Substitutions in a nanobody designed against a YcfA-like protein

The target is a YcfA-like protein from Methanoregula.

Target sequence: MKPRKAREIEAALLQKGFLKRTSHHNLFYLCIDGKITGVHTFMSHGVREYGNPLLEKMKNQMHLSAKELELFIRCPLTFENYIALLKEQGIVKNDKN

Starting nanobody, numbered sequentially along the chain: EVQLLESGGGEVQPGGSLRLSCAASGSISDDHFMSWYRQAPGKQREWVSTIDDSGNAKYAESVKGRFTISRDNAKNTLYLQMSSLRAEDTAVYYCARLEFIPGSPPDPITYWGQGTLVTVKP

Predicted structure:
Amino acid sequence: MKPRKAREIEAALLQKGFLKRTSHHNLFYLCIDGKITGVHTFMSHGVREYGNPLLEKMKNQMHLSAKELELFIRCPLTFENYIALLKEQGIVKNDKN
Amino acid sequence: EVQLLESGGGEVQPGGSLRLSCAASGSISDDHFMSWYRQAPGKQREWVSTIDDSGNAKYAESVKGRFTISRDNAKNTLYLQMSSLRAEDTAVYYCARLEFIPGSPPDPITYWGQGTLVTVKP
């Protein structure tokens, strides 16, 4: 995966349904209609650029392929597209419970 | 225990504005999110807005551009500035506080206020 700036990644997360919890790390929780889901990722303080080891970990935490994570960060993969992918994988429940 | 007290509700004309407040007290942590929910008569409670501990806000599509969530951490008070109010905004508005507990996974404890009524005249 191509190296990405931490601020670019954070902006994408916040734009696409994540809320930030500041602790020893910056924790990002996917929220759907105000409900915190089990999907989350983290970013370390002071890391300005994410390379392959960190992006691989983030990809797995977000249940995305490398290509899908790239599209998520660069904007073409929308919040709605992401939620649909998670529902197809059974990671997030369908609305008809 | 956390206690939440909403205020600022009332009766307003269509197109009007109101500002709701929610004061938090009790065993409060710095590690929390704050939310507004609402429940219209005969309907399920619906999410309105959430603000995280860094000030990032999310809104339900039905209120985007009309409502603004904010907070004053020094006073432990949450606000909802409502503008361009419509009849469909009539509801009891509830404050919610999502407290994160050390050692827990990302499943916060949610505390609820008792609600404040907002009525937008037809």

All structures and binding outcomes described here are computed predictions, and none has been measured.

The first variant, D31G/F100D, alters two loops of the nanobody. Asp31 in CDR1 forms a salt bridge with target Arg21, while Phe100 in CDR3 rests against target Arg21, Tyr29 and Ile36. Predicted affinity is lower, so the starting design remains the parent sequence. No reliable binding arrangement emerges, and the loss of the charge pair, the aromatic ring or both could be responsible.

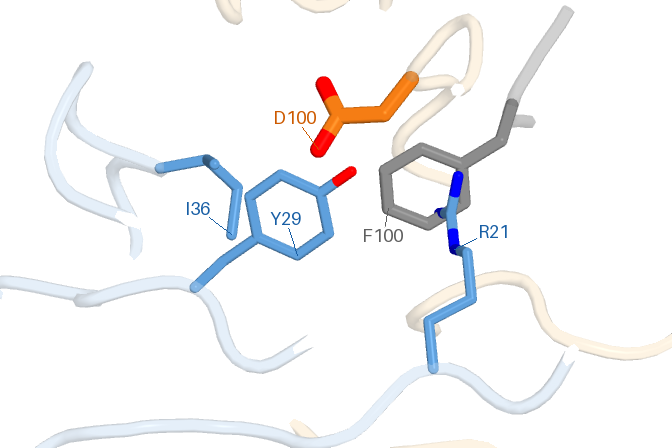
F100D is shown with the old side chain in gray, the new one in orange, and target Arg21, Tyr29 and Ile36 in blue. Each close-up shows one of several predicted models, with close polar atoms joined by dashes; the description keeps to bonds found in a majority of the models.

D52K reverses the charge of Asp52 in CDR2, which touches target Leu19 and Lys20 and hydrogen bonds to the Lys20 backbone. The variant has much lower predicted affinity and cannot be placed on the target with confidence. A likely reason is that lysine cannot accept a hydrogen bond as aspartate does, and also brings positive charge near target Lys20.

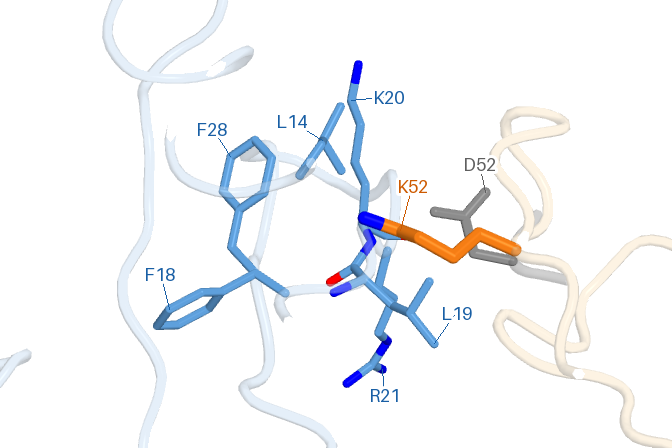
D52K is laid onto the parent's pose, near target Leu19, Lys20 and Arg21.

D52I replaces the same hydrogen-bonding aspartate with a branched hydrocarbon. Again predicted affinity is far lower, with no dependable model of the complex. Since isoleucine is uncharged, the two results point to the loss of aspartate itself, beyond any repulsion from lysine.

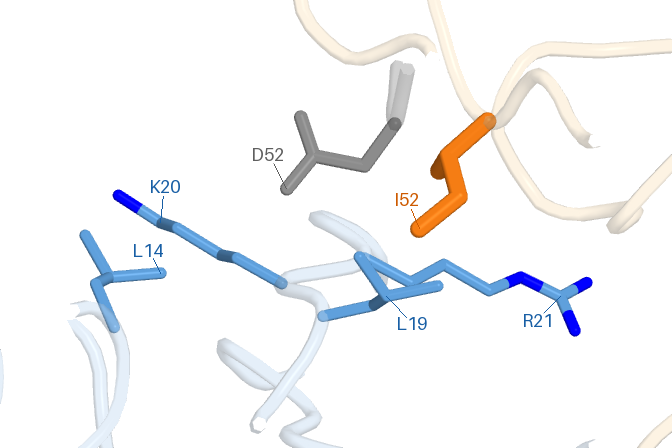
D52I is shown beside target Leu14, Leu19, Lys20 and Arg21.

In CDR3, P106F substitutes phenylalanine for a proline that meets target Tyr29 and His40. Predicted affinity is about the same, and the substitution is not kept. The larger ring reaches the same partners, while binder Asp53 loses its packing against target Arg21, so the extra bulk appears to bring no net benefit.

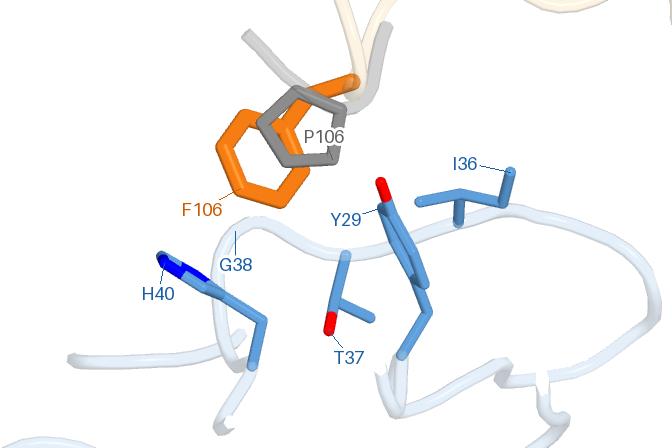
P106F is shown with target Tyr29, Ile36 and His40.

D53Q/N56W changes two CDR2 residues. Asp53 lies against target Arg21 and hydrogen bonds to the backbone of target Thr22, and Asn56 touches target Leu14. The pair gives much lower predicted affinity and an uncertain placement. Glutamine may disturb the hydrogen bond, or tryptophan may be too large, but their effects cannot be separated.

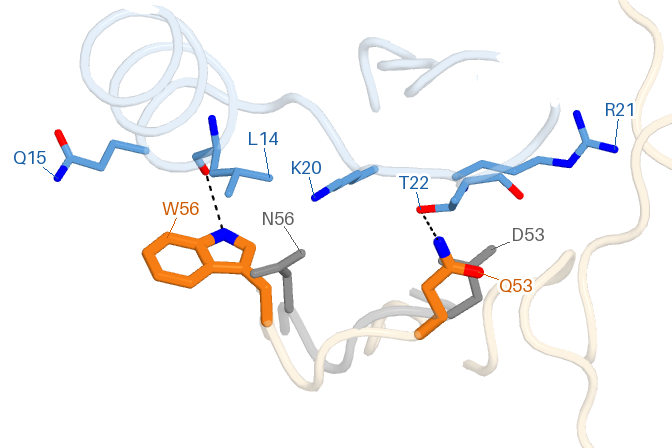
D53Q/N56W is shown near target Leu14, Arg21 and Thr22.

K58Y puts an aromatic ring in place of CDR2 Lys58, which hydrogen bonds to the backbone of target Leu14 and lies along target Gly17 and Leu19. Predicted affinity falls sharply. There is no trustworthy structure to inspect, but a broad, rigid ring may fit poorly where the flexible lysine lies.

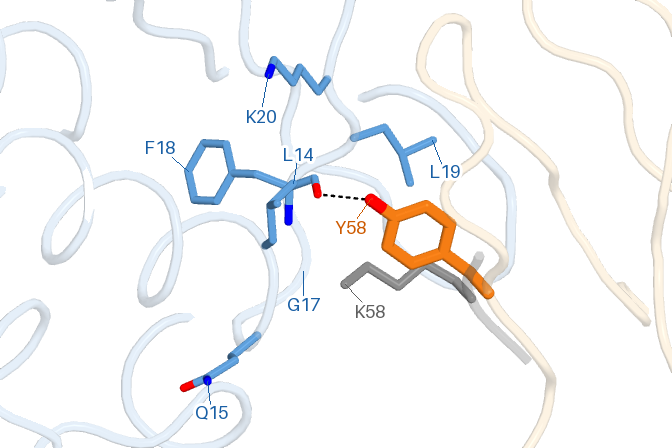
K58Y is shown with target Leu14, Gly17 and Leu19.

P105I/P108F replaces two CDR3 prolines. Pro105 has no consistent contact with the target, and Pro108 touches target Ile36. Predicted affinity is higher, and this variant becomes the parent sequence. Ile105 now reaches target Leu27, Tyr29 and His40, while Phe108 stays against target Ile36. Added hydrophobic contact or a less constrained loop could explain the gain, which cannot be assigned to either substitution alone.

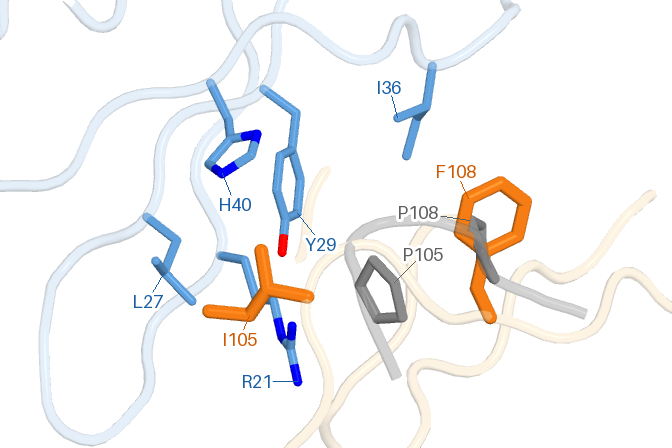
P105I/P108F is shown with target Leu27, Tyr29, Ile36 and His40.

F33W enlarges a CDR1 aromatic residue that sits against target Leu19, Lys20, Arg21 and Ile36. The result is higher predicted affinity, so Trp33 joins the parent sequence. It retains those partners, extends to target Tyr29 and Cys31, and hydrogen bonds to the backbone of target Lys20. The indole probably suits this site because it offers both a wider nonpolar face and an NH donor, which phenylalanine lacks.

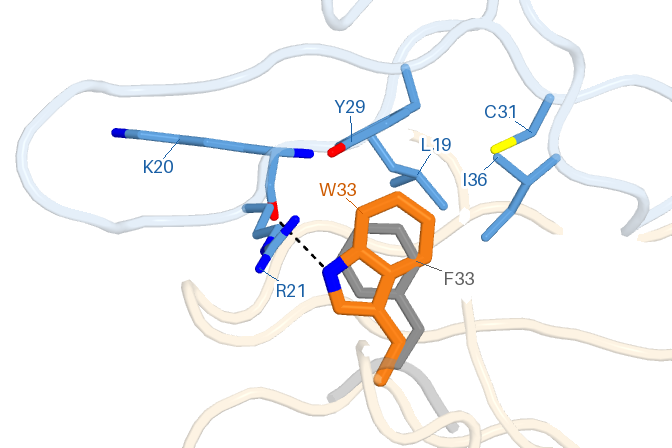
F33W is shown among target Leu19, Lys20, Arg21, Tyr29, Cys31 and Ile36.

K58T shortens the CDR2 lysine that contacts target Leu14, Gly17 and Leu19. Predicted affinity is essentially unchanged, and the parent sequence keeps lysine. Thr58 touches only target Leu19. The lysine's hydrogen bond therefore seems dispensable in this parent, suggesting that tyrosine's earlier difficulty comes from its size or shape.

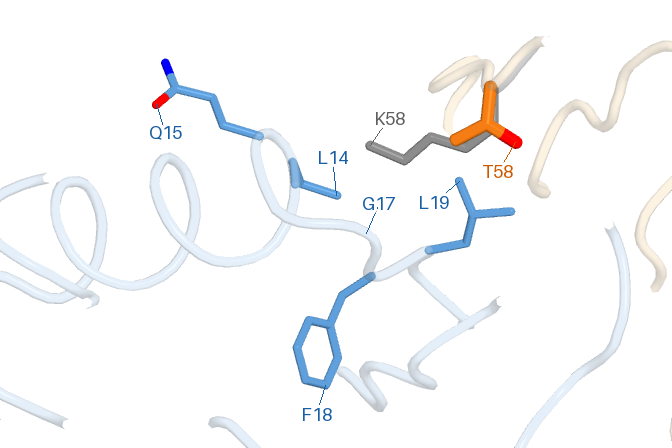
K58T is shown near target Leu14, Gly17 and Leu19.

P106L replaces CDR3 Pro106, which in the current parent touches target Tyr29 and Ile36. With leucine, predicted affinity is higher, and the substitution is carried forward. Leu106 lies against target Tyr29 and His40. Backbone hydrogen bonds also appear from binder Ser104 to target Arg21 and from binder Ile105 to target Tyr29, although binder Trp33 loses contact with that arginine. The loop may settle into a better fit. Phenylalanine gives no such gain in the starting design, so the benefit may depend on leucine's shape or on the substitutions adopted since.

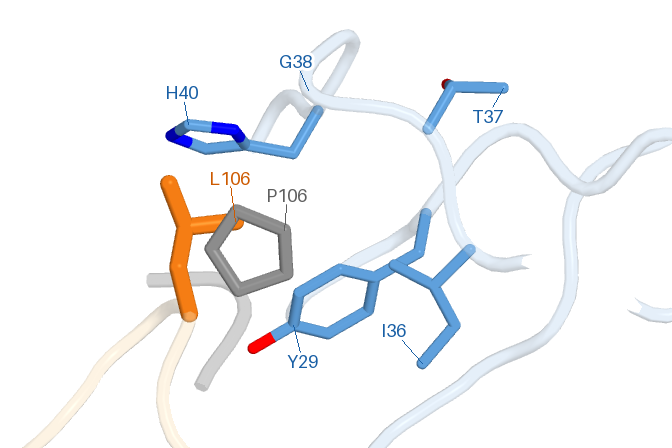
P106L is shown beside target Tyr29, Ile36 and His40.

L98H/F100H introduces two histidines into CDR3. Leu98 and Phe100 both cover target Ile36, and Phe100 also meets target Arg21 and Tyr29. Predicted affinity is far lower. His98 makes no lasting contact, His100 retains only target Arg21, and binder Leu106 loses target His40. The polar imidazoles are probably poor partners for the hydrophobic surface around target Ile36, though the share due to each is unknown.

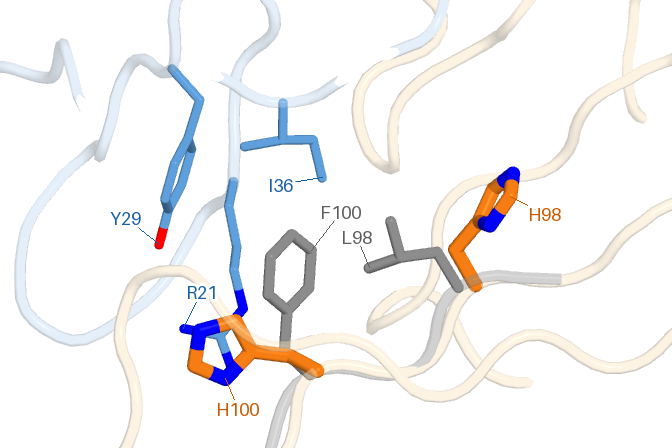
L98H/F100H is shown with target Arg21, Tyr29 and Ile36.

D52W places tryptophan at the CDR2 position where aspartate touches target Leu19 and bonds to the backbone of target Lys20. Much lower predicted affinity follows. Trp52 still touches both residues, but the hydrogen bond is gone. Binder Ser54 also loses its hydrogen bond to target Thr22, and binder Asn56 leaves target Leu14. A bond gained between framework Tyr37 and the backbone of target Gly34 apparently cannot offset this disturbance of CDR2.

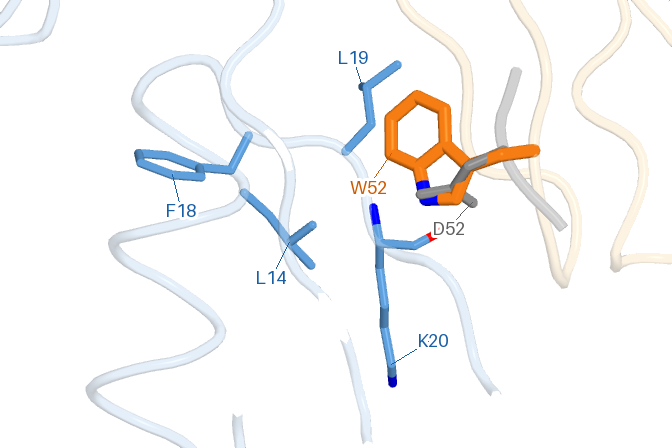
D52W is shown near target Leu14, Phe18, Leu19 and Lys20.

D52P/D53S removes both CDR2 aspartates, which hydrogen bond to the target backbone at Lys20 and Thr22, respectively. Predicted affinity drops steeply. Pro52 only grazes target Leu19 and Lys20, and Ser53 finds no regular partner. This supports a role for the aspartates as polar anchors, although the change at position 52 might be enough to cause the loss.

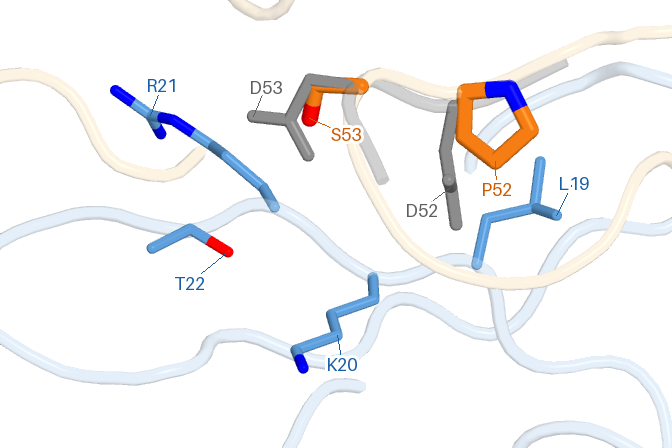
D52P/D53S is shown with target Leu19, Lys20, Arg21 and Thr22.

S104H changes a CDR3 serine whose backbone hydrogen bonds to target Arg21. There is little change in predicted affinity, and serine stays. His104 makes the same bond, as is reasonable for an interaction that does not use the side chain.

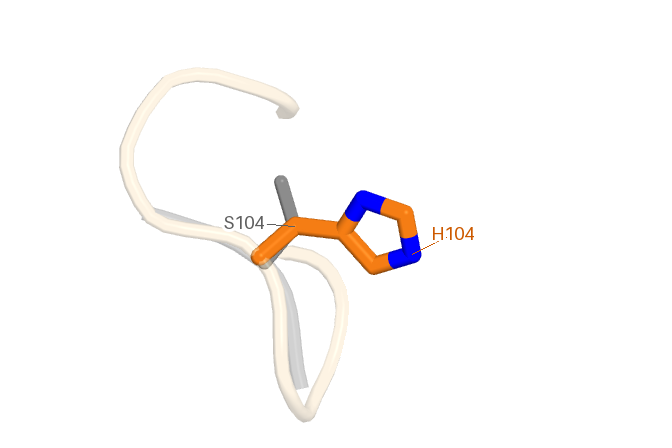
S104H is shown with no target residue close enough to draw.

I105P/L106Y restores one CDR3 proline and places tyrosine beside it. In the parent sequence, Ile105 and Leu106 both contact target Tyr29 and His40. This variant's predicted affinity is lower. Pro105 keeps the backbone hydrogen bond to target Tyr29 but loses the packing, and Tyr106 touches only target His40. Reduced coverage of these rings probably outweighs a new backbone bond from binder Ile101 to target Arg21, though neither substitution is tested alone.

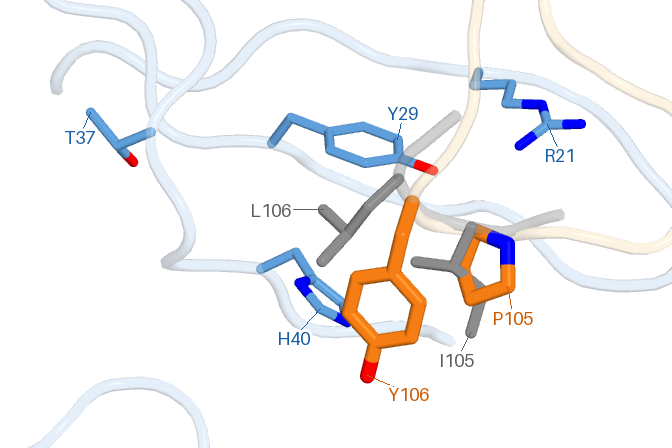
I105P/L106Y is shown near target Arg21, Tyr29, Thr37 and His40.

S104D adds a negative charge where the serine backbone bonds to target Arg21. Predicted affinity holds about level, and the parent sequence is retained. Asp104 forms no salt bridge or other persistent contact. Binder Ile105 also loses its packing against target Tyr29, and binder Leu106 against target His40. These losses do not explain the unchanged outcome.

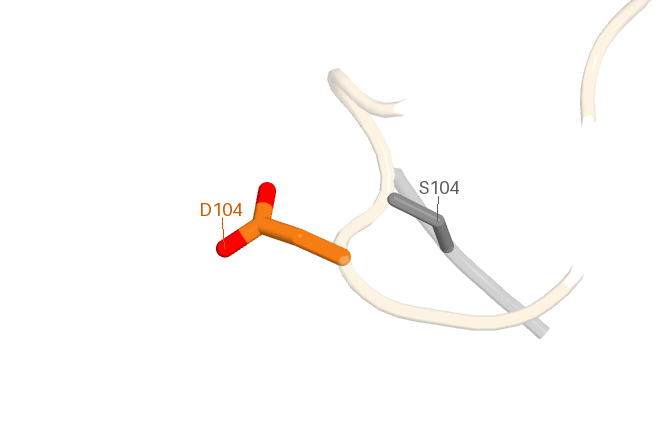
S104D is shown without target residues, as none lies near enough.

W33Y/K58I alters CDR1 and CDR2 together. Trp33 spans target Leu19, Lys20, Tyr29, Cys31 and Ile36, and Lys58 contacts target Leu14, Gly17 and Leu19. Predicted affinity is much lower, and the nanobody shifts on the target. Tyr33 now hydrogen bonds to the backbone of target His25 and touches target Leu27 and Phe42, while Ile58 meets target Arg21, Leu27 and Tyr29. Binder Asp53, Ile105 and Leu106 all lose interactions. Because position 58 tolerates threonine but not tyrosine, isoleucine's effect is uncertain, and either substitution could drive the shift.

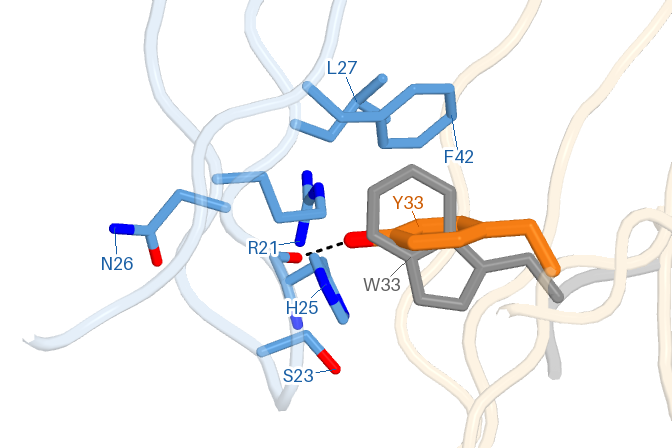
W33Y is shown with the old binder laid onto the new pose, near target His25, Leu27 and Phe42.

T50F enlarges a small CDR2 residue that touches target Leu19. Predicted affinity is lower, so threonine is kept. Phe50 contacts target Leu19 and Gly34, and framework Tyr37 gains a hydrogen bond to that glycine's backbone, but binder Phe100 loses target Ile36. The added ring may make its new contact at the expense of more useful CDR3 packing.

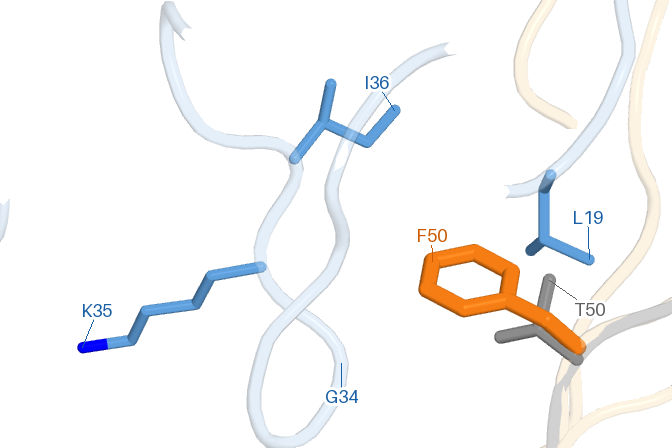
T50F is shown with target Leu19, Gly34, Lys35 and Ile36.

The best design overall is F33W/P105I/P106L/P108F. Its predicted affinity is far higher than that of the starting nanobody, and its interface is modelled with confidence.

Final sequence: EVQLLESGGGEVQPGGSLRLSCAASGSISDDHWMSWYRQAPGKQREWVSTIDDSGNAKYAESVKGRFTISRDNAKNTLYLQMSSLRAEDTAVYYCARLEFIPGSILDFITYWGQGTLVTVKP

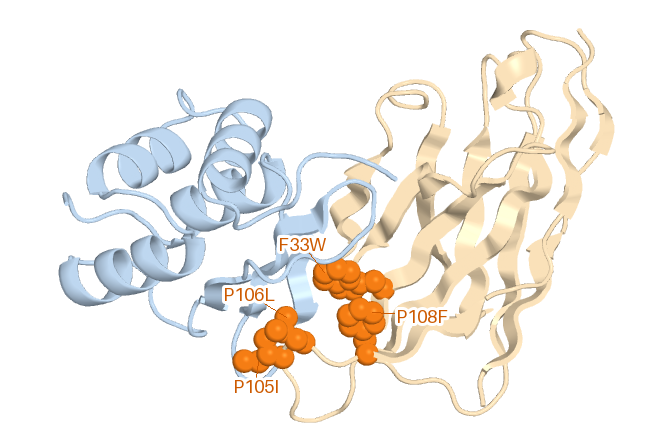
The whole final complex is shown with the target in pale blue, the binder in pale orange, and the side chains that differ from the start as orange spheres.

Against this target, the predictions favor hydrophobic coverage combined with hydrogen bonds to the target backbone. Tryptophan at binder position 33 supplies both. In CDR3 they favor nonpolar side chains, with Leu98, Phe100 and Phe108 around target Ile36, and Ile105 and Leu106 against target Tyr29 and His40. The preferred polar contacts come from binder Asp52, for which every replacement tried is costly, together with binder Asp31, Asp53 and Ser54 along target Arg21 and Thr22.

Binder position 104 tolerates different side chains, and position 58 accepts lysine or threonine. The predictions disfavor replacing Asp52, putting bulky rings at positions 50 or 58, and making the Leu98 and Phe100 pair polar.